# Reshaping a minibinder against an IS200-like transposase domain

A tryptophan, the second of an adjacent pair, is the most distinctive residue of the site considered here. It lies on a strand of a bacterial transposase IS200-like domain-containing protein, near a helix rich in basic and aromatic side chains. The binder is a 76-residue miniprotein. All structures and binding effects described here come from computation and are not experimental measurements.

Target sequence: MLKRYEHRPAHLLLNNASYFITGSIYLKRHLLNDQLKEQLTALLQQTFTEFSWTLEHWVVLNNHYHLMAFSHKGEDLPKIIGRVHYQSGQLIRKAYPSNLPAWWNYWDYCPRDEKDYLIHLNYLLNNPVKHGYTKNLADYPFSSFHQHIEKVGRENLRRQFSDNPKYQSLILTEDDF

Starting binder: RERSFFDFLDLDDFDFDDEGIYYVLYSFVQYEGYDFDEDEFFKVYEALLDEARSNGESLDVLSDESLEELIDAVFN

Here is the predicted structure of the unmutated complex.
């Protein structure tokens, strides 16, 4: 048997760690209307809770999402995302019938320290501005921004952004949304 | 190997239709860390659909080893 692809052991997945997660609609189609964004958010919250993960932050755009989640068992992530994509994919295909799959890919990254976490959190929270959905984050409803600003206060949030400005130049693997 | 993907998969979460098979395969590829591009993924997906249809669409016979063998067969 010729080995065309490297067979790798199951990669080490991190328990009790922060994960930055991005999921993408197949071909980056703008399929997530307001109702689907609400339904997807509910599925994400429910499914992470069922696996004892904490969904700390989230943003849902028309063709992708970003999450910040704290893991219980890192090995659960493919099951969590697979279930969410299957169930939300059925809702998406009901609203927009197609022979194409609804979802394509997800990507995960574990921030290395608190500063790296805050850089990725700022990227997540600012995503509706980055993609031109709004000029003011308070006006975009499909984000944990509102819960976050209520919890930390406007001044602390302003400092979070100003003290961790590298989110503005952050380049992700799937960043051409 | 300390753990296997199909030891963790809850098959009750998926129907054995084409869409269910798609996300089972996708989750496996992510769990095992295969670096497939889109064309490579869909070649494996079509092969898995053909296998499922020939065997009466039972996922009970799937294992990490059987999917690894299918992938090898598709590309060799």
């Amino acid at each position: 048997m010729l080995k065309r692809y490297e067979h790798r052991p199951a990669h080490l997945l991190l328990n009790n760690a922060s994960y930055f997660i991005t999921g993408s609609i197949y071909l980056k189609r703008h399929l997530l209307n307001d109702q689907l964004k609400e339904q997807l958010t509910a599925l994400l919250q429910q499914t992470f809770t069922e696996f004892s993960w904490t969904l700390e932050h989230w943003v849902v755009l028309n063709n992708h999402y970003h999450l910040m989640a704290f893991s219980h068992k890192g090995e659960d992530l493919p099951k969590i995302i697979g279930r969410v994509h299957y169930q939300s994919g059925q809702l998406i295909r009901k609203a927009y019938p197609s022979n194409l799959p609804a979802w394509w890919n997800y990507w995960d990254y574990c921030p290395r320290d608190e500063k790296d976490y805050l850089i990725h959190l700022n990227y997540l929270l600012n995503n509706p501005v980055k993609h031109g959905y709004t000029k003011n984050l308070a006006d975009y409803p499909f984000s944990s921004f509102h819960q976050h600003i209520e919890k930390v206060g406007r001044e602390n949030l302003r400092r979070q952004f100003s003290d961790n400005p590298k989110y503005q130049s952050l380049i992700l693997t799937e960043d051409d949304f | 190997r300390e753990r296997s993907f199909f030891d963790f998969l809850d098959l009750d979460d998926f129907d054995f239709d084409d869409e269910g098979i798609y996300y089972v395969l996708y989750s496996f590829v992510q769990y095992e860390g295969y670096d497939f591009d889109e064309d490579e993924f869909f070649k494996v997906y079509e092969a898995l659909l053909d296998e499922a249809r020939s065997n009466g669409e039972s996922l009970d016979v799937l294992s990490d080893e059987s999917l690894e063998e299918l992938i090898d067969a598709v590309f060799n």

Each step applies one or more changes to the template, the best design so far. The first template is the starting binder, which has no reliably modelled position on the target.

## Step 1: Y22M

Y22M, in the binder's first helix, is predicted to be damaging. It exchanges an aromatic ring and its hydroxyl for a flexible, nonpolar chain. Neither version settles into a dependable pose, so no particular contact can be blamed. The template stays as it is.

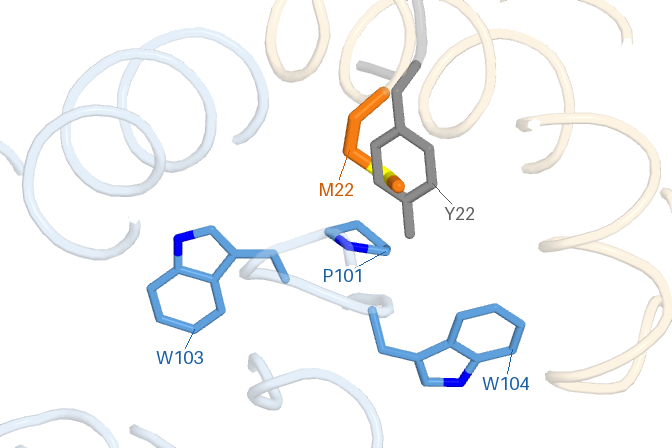
Y22M near target Pro101, Trp103 and Trp104, with the old side chain in gray, the new one in orange and target residues in blue. Throughout, dashed lines are the polar contacts of just the one model drawn; some don't hold up in repeat predictions, and the text doesn't count them.

## Step 2: R3K, F14M and G33A

With the loop changes R3K, F14M and G33A, predicted affinity falls. Lysine keeps the positive charge, methionine removes a ring, and alanine restricts a flexible backbone. The binder's placement remains uncertain, leaving the decline unexplained, and none of the changes is kept.

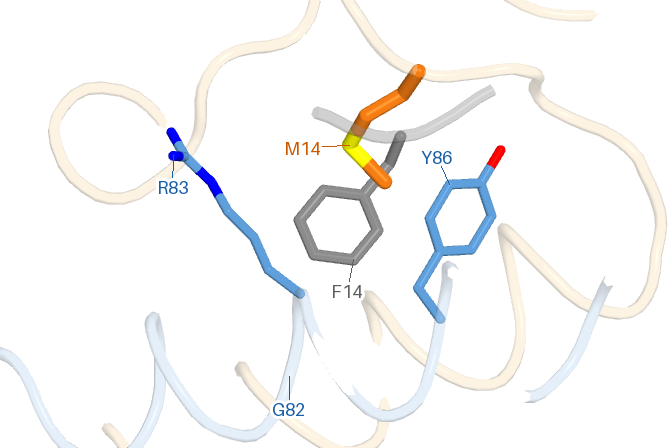
F14M beside target Gly82, Arg83 and Tyr86.

## Step 3: Y23V and Q30R

Y23V and Q30R, both in the first helix, score about level with the template. This variant does adopt a defined pose. Binder Val23 rests against target Gly82, His85 and Tyr86. Binder Arg30 lies against target Pro78 and Tyr106, hydrogen bonds to the Tyr106 backbone, and forms a salt bridge with target Asp108. These plausible contacts bring no clear advantage, and the starting binder remains the template.

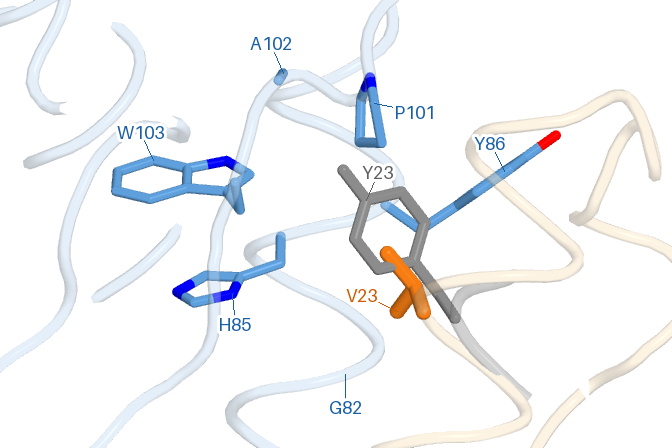
Y23V with target Gly82, His85, Tyr86, Pro101, Ala102 and Trp103.

## Step 4: F14W, Y22H and Y31L

The combination of F14W, Y22H and Y31L scores below the template. It enlarges a loop aromatic and replaces two tyrosines of the first helix with smaller residues. Without a trustworthy pose, the effects cannot be traced to the interface, and the set is dropped.

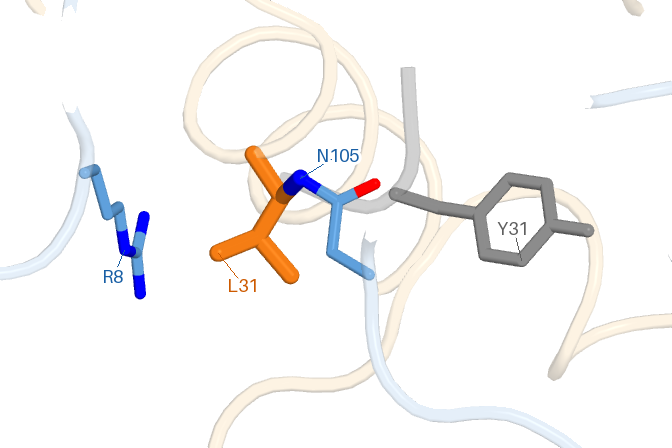
Y31L near target Arg8 and Asn105, with the old binder laid onto the new pose.

## Step 5: E38D, F42E and N76Q

Predicted affinity falls with E38D and F42E in the second helix and N76Q at the C terminus. Replacing phenylalanine with a charged residue is the most drastic chemistry of the three and could disturb hydrophobic packing. That is conjecture, since neither design docks convincingly. The template is unchanged.

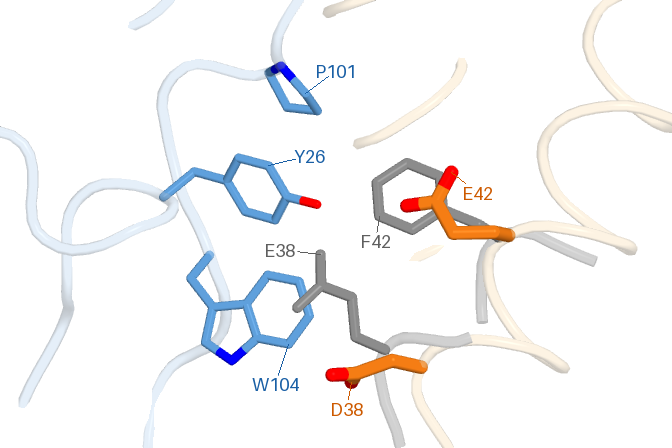
E38D and F42E near target Tyr26, Pro101 and Trp104.

## Step 6: D13W

D13W is predicted to be damaging. It replaces a small acidic loop residue with a bulky indole. Added hydrophobic surface generally helps only where it finds a complementary partner, and here the binder still lacks a reliable pose. Binder Asp13 is retained.

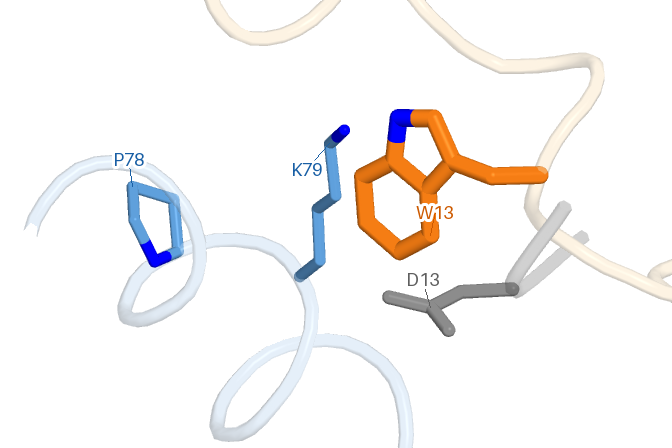
D13W near target Pro78 and Lys79, with the old binder laid onto the new pose.

## Step 7: Y26M

Y26M, in the first helix, scores far above the template. The previously unplaced binder now takes a defined pose, with its Met26 against target Trp104 and Asn105. A slender, flexible methionine may fit along this strand where a rigid tyrosine ring cannot. Because the change is made alone, the gain belongs to it, and this variant becomes the template.

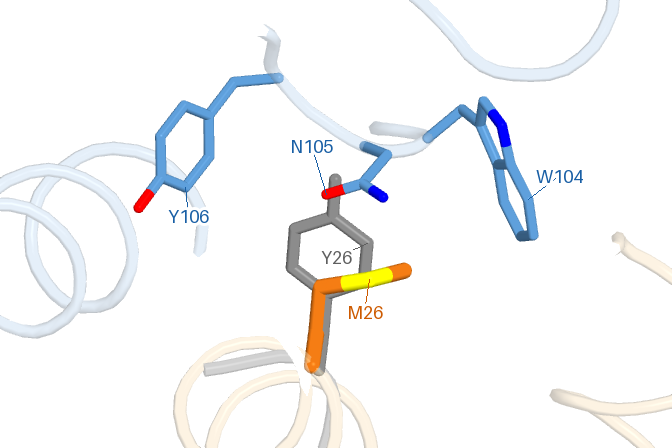
Y26M against target Trp104, Asn105 and Tyr106.

## Step 8: Y31F

Y31F is predicted to be tolerated, with little net effect. Either ring at this first-helix position contacts target Pro78, which suggests that the hydroxyl contributes little. Elsewhere, the salt bridge between binder Arg3 and target Glu75 disappears without an evident penalty. The template keeps its tyrosine.

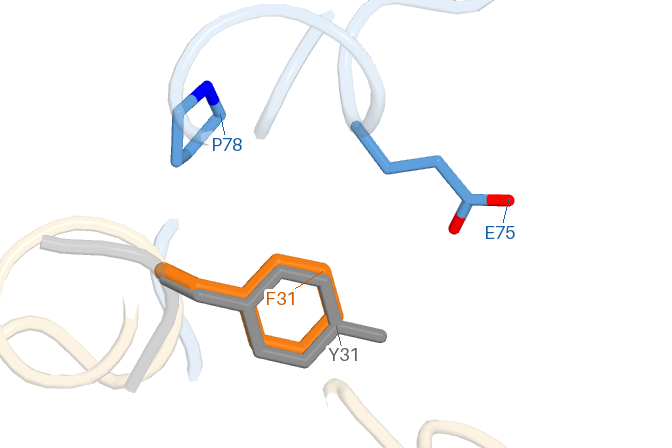
Y31F with target Glu75 and Pro78.

## Step 9: D15S, Y22L and F36W

Predicted affinity falls sharply with D15S, Y22L and F36W, and the defined pose is lost. In the template, the loop backbone of binder Asp15 hydrogen bonds to target Tyr86, and binder Phe36, in another loop, rests on target Tyr5. Binder Tyr22 touches target Pro101 and hydrogen bonds to the backbone of target Trp103.

Leucine has no side-chain hydroxyl for such a bond, and tryptophan may crowd the space that phenylalanine fills. Either could matter, but the step does not separate the changes. All three are discarded.

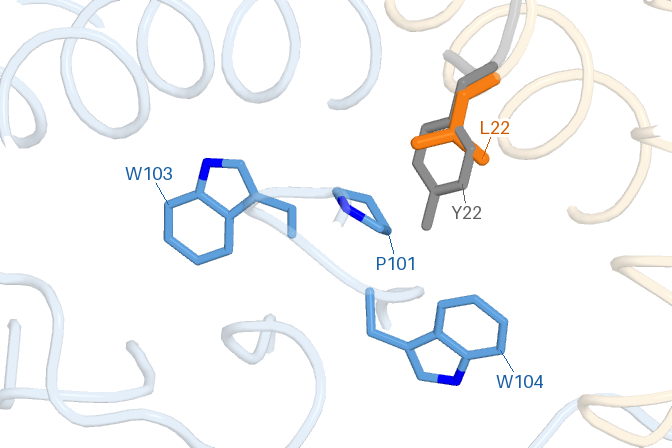
Y22L near target Pro101, Trp103 and Trp104.

## Step 10: F41Y

F41Y, in the second helix, is predicted to be strongly damaging. Binder Phe41 lies against target Trp104, and the tyrosine keeps that contact while also reaching target Tyr26 and Pro101. Binder Asp17, Asp18 and Glu19 gain contacts with target Gln90, Arg93 and Gly89, respectively. Meanwhile, packing is lost between binder Asp13 and target Arg83, binder Phe14 and target Gly82, and binder Tyr22 and target Pro101.

The added hydroxyl may be poorly accommodated in this largely nonpolar patch, forcing the interface to rearrange. New contacts do not guarantee a better design, and Phe41 stays.

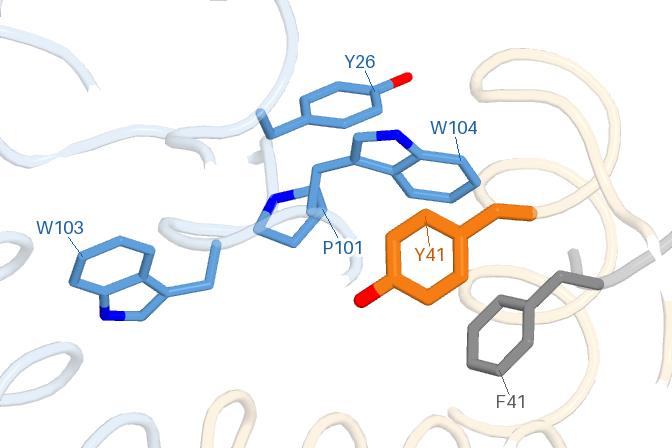
F41Y among target Tyr26, Pro101, Trp103 and Trp104.

## Step 11: Y22V, M26S and E40N

Together, Y22V, M26S and E40N score far below the template. The variant no longer holds a definite position. Valine lacks the reach and hydroxyl with which binder Tyr22 engages target Pro101 and Trp103. Serine offers little of the surface that binder Met26 presents to target Trp104 and Asn105. In the second helix, binder Glu40 pairs with target Lys3 and both touches and hydrogen bonds to target Tyr5, whereas asparagine is shorter and uncharged. Any of these losses could contribute, and the template stands.

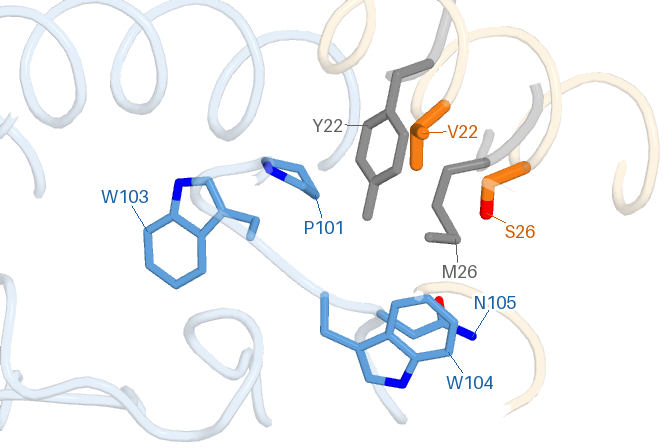
Y22V and M26S near target Pro101, Trp103, Trp104 and Asn105, with the variant laid onto the earlier design's pose.

## Step 12: D10N and D72E

D10N and D72E bring a steep fall in predicted affinity. In the template, binder Asp10, in a loop, only grazes target Arg83, while binder Asp72, in the third helix, just brushes target Tyr5. Such marginal contacts do not explain why two conservative changes leave the variant without a dependable pose. Neither is carried forward.

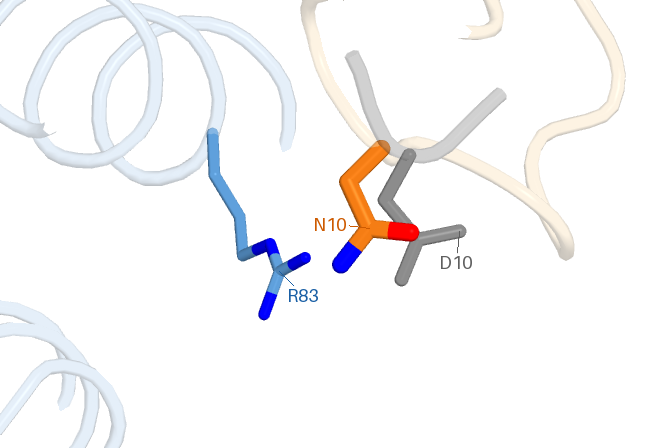
D10N beside target Arg83.

## Step 13: D10N and F14W

Paired with F14W, D10N is predicted to be tolerated, leaving the design about where it was. Binder Asn10 skims target Arg83 as aspartate does, and binder Trp14 covers target Gly82 and Tyr86 as phenylalanine does. Binder Asp13 loses its packing and salt bridge with target Arg83, and binder Arg3 parts from target Glu75.

D10N is therefore not always harmful, which points to D72E or the particular combination as the trouble in the previous step. The template is retained.

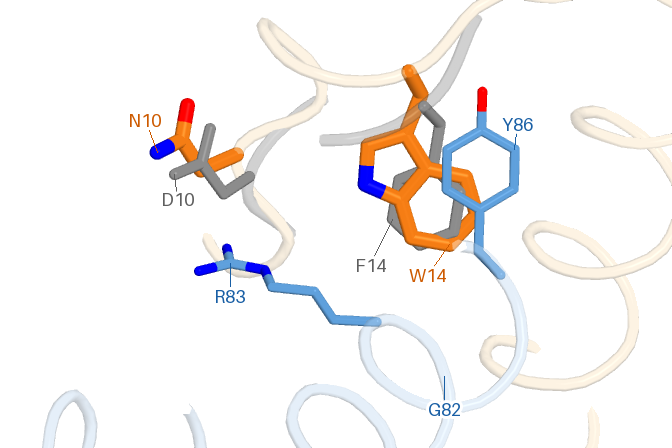
F14W and D10N with target Gly82, Arg83 and Tyr86.

## Step 14: Q30R and E32H

Q30R and E32H, in the first helix, are predicted to be advantageous. Like the glutamine, binder Arg30 lies against target Pro78 and Tyr106, but it trades a hydrogen bond to the Tyr106 backbone for a salt bridge with target Asp108. Binder Glu32 rests on target His7, whereas its histidine replacement only grazes target Arg8. Binder Asp13 also stops packing against target Arg83.

The charge pair with Asp108 is a reasonable source of the gain. However, it also forms in step 3, on a different background and without net benefit, and neither change is tested alone. Both enter the template.

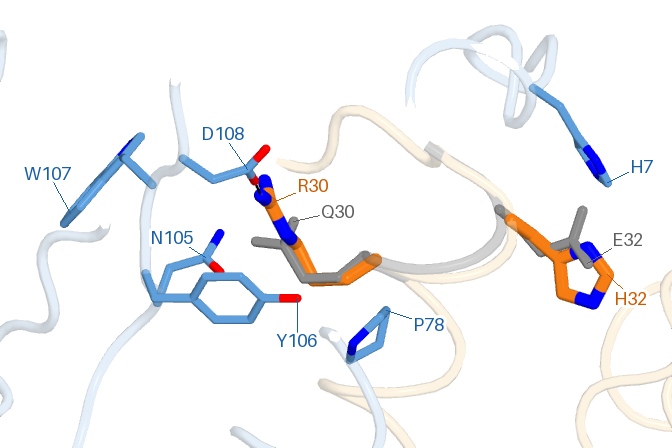
Q30R and E32H with target His7, Pro78, Asn105, Tyr106, Trp107 and Asp108.

## Step 15: E38Q, Y45W and F75L

Predicted affinity rises with E38Q, Y45W and F75L. In the second helix, binder Glu38 contacts target Tyr26 and Trp104 and hydrogen bonds to the former. Gln38 keeps that packing, bonds to target Tyr26 through its own backbone, and adds packing and a hydrogen bond at target Leu27. Its amide can donate to a backbone carbonyl, which a carboxylate cannot.

Binder Tyr45 has no lasting contact with the target, but the larger Trp45 reaches target Asn99, Leu100 and Pro101. In the third helix, binder Leu75 takes over the phenylalanine's contact with target Tyr5.

The pose also shifts. Binder Phe8 moves from target Lys79 to Pro78, binder Asp10 meets target Lys79 and replaces Asp13 as the salt-bridge partner of target Arg83, and binder Phe14 leaves target Gly82. The benefit cannot be assigned to one change, and all three join the template.

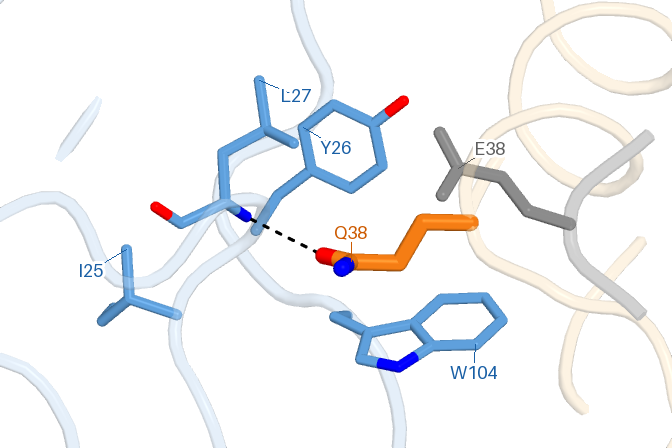
E38Q with target Ile25, Tyr26, Leu27 and Trp104.

## Step 16: D39E

D39E, in the second helix, scores far below the template. Binder Asp39 makes only glancing contact with target Tyr26, and the longer glutamate finds no steady partner. Elsewhere, binder Asp10, Asp17 and Asp18 lose contacts with target Lys79, Gln90 and Arg93, respectively. Binder Phe8 returns to target Lys79, and binder Tyr22 regains target Pro101 and the Trp103 backbone.

The local contact is too slight to explain so large a penalty, which may instead reflect this wider rearrangement. Asp39 is kept.

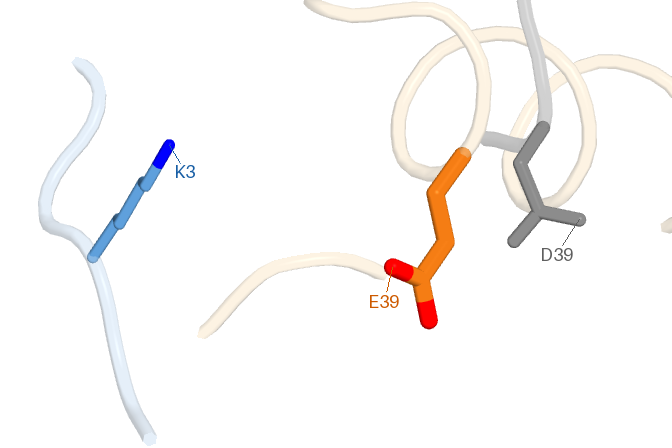
D39E near target Lys3.

## The final design

The best design is the template from step 15, carrying Y26M, Q30R, E32H, E38Q, Y45W and F75L. It scores far above the starting binder, and its interface is predicted with confidence.

Final binder: RERSFFDFLDLDDFDFDDEGIYYVLMSFVRYHGYDFDQDEFFKVWEALLDEARSNGESLDVLSDESLEELIDAVLN

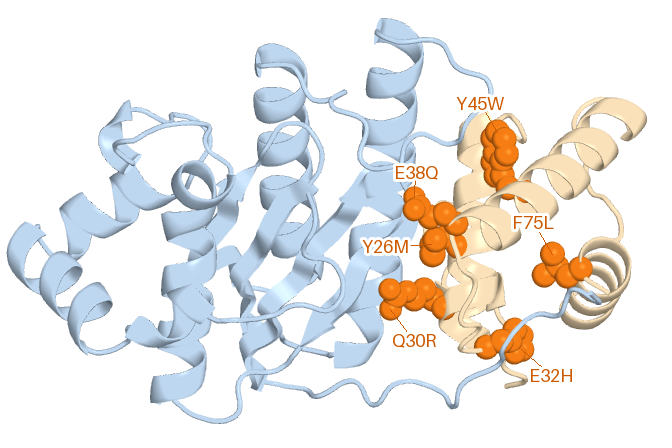
The final complex, with the target in pale blue, the binder in pale orange and side chains that differ from the start as orange spheres.

## What this target wants from a binder

The predictions favor nonpolar packing along the target's Trp104 strand. Methionine at binder position 26, which contacts target Asn105 in the final model, has the clearest support, followed by phenylalanine at 41 against target Trp104. Binder Phe42 and Trp45 cover target Leu100 and Pro101, while Gln38 supplies an amide beside target Tyr26 and Leu27. Binder Tyr22 now hydrogen bonds to target His85 and the Trp104 backbone. Every variant replacing it scores lower, although only Y22M is tested alone.

Around this center, the models favor complementary charges: binder Arg30 facing target Asp108, binder Asp10 facing target Arg83, and binder Asp18 and Glu19 facing target Arg93. Hydrophobic or aromatic side chains cover the target's tyrosines, with binder Leu11, Phe14 and Tyr23 on Tyr86, and binder Tyr34, Phe36, Ile71 and Leu75 on Tyr5. Binder Gly33 and Asp35 add backbone hydrogen bonds to target Arg8 and Glu6.

The predictions argue against tyrosine at binder positions 26 and 41, tryptophan at 13 and glutamate at 39. Even one added hydroxyl or methylene can be costly in these models, so conservative changes deserve the same scrutiny as drastic ones.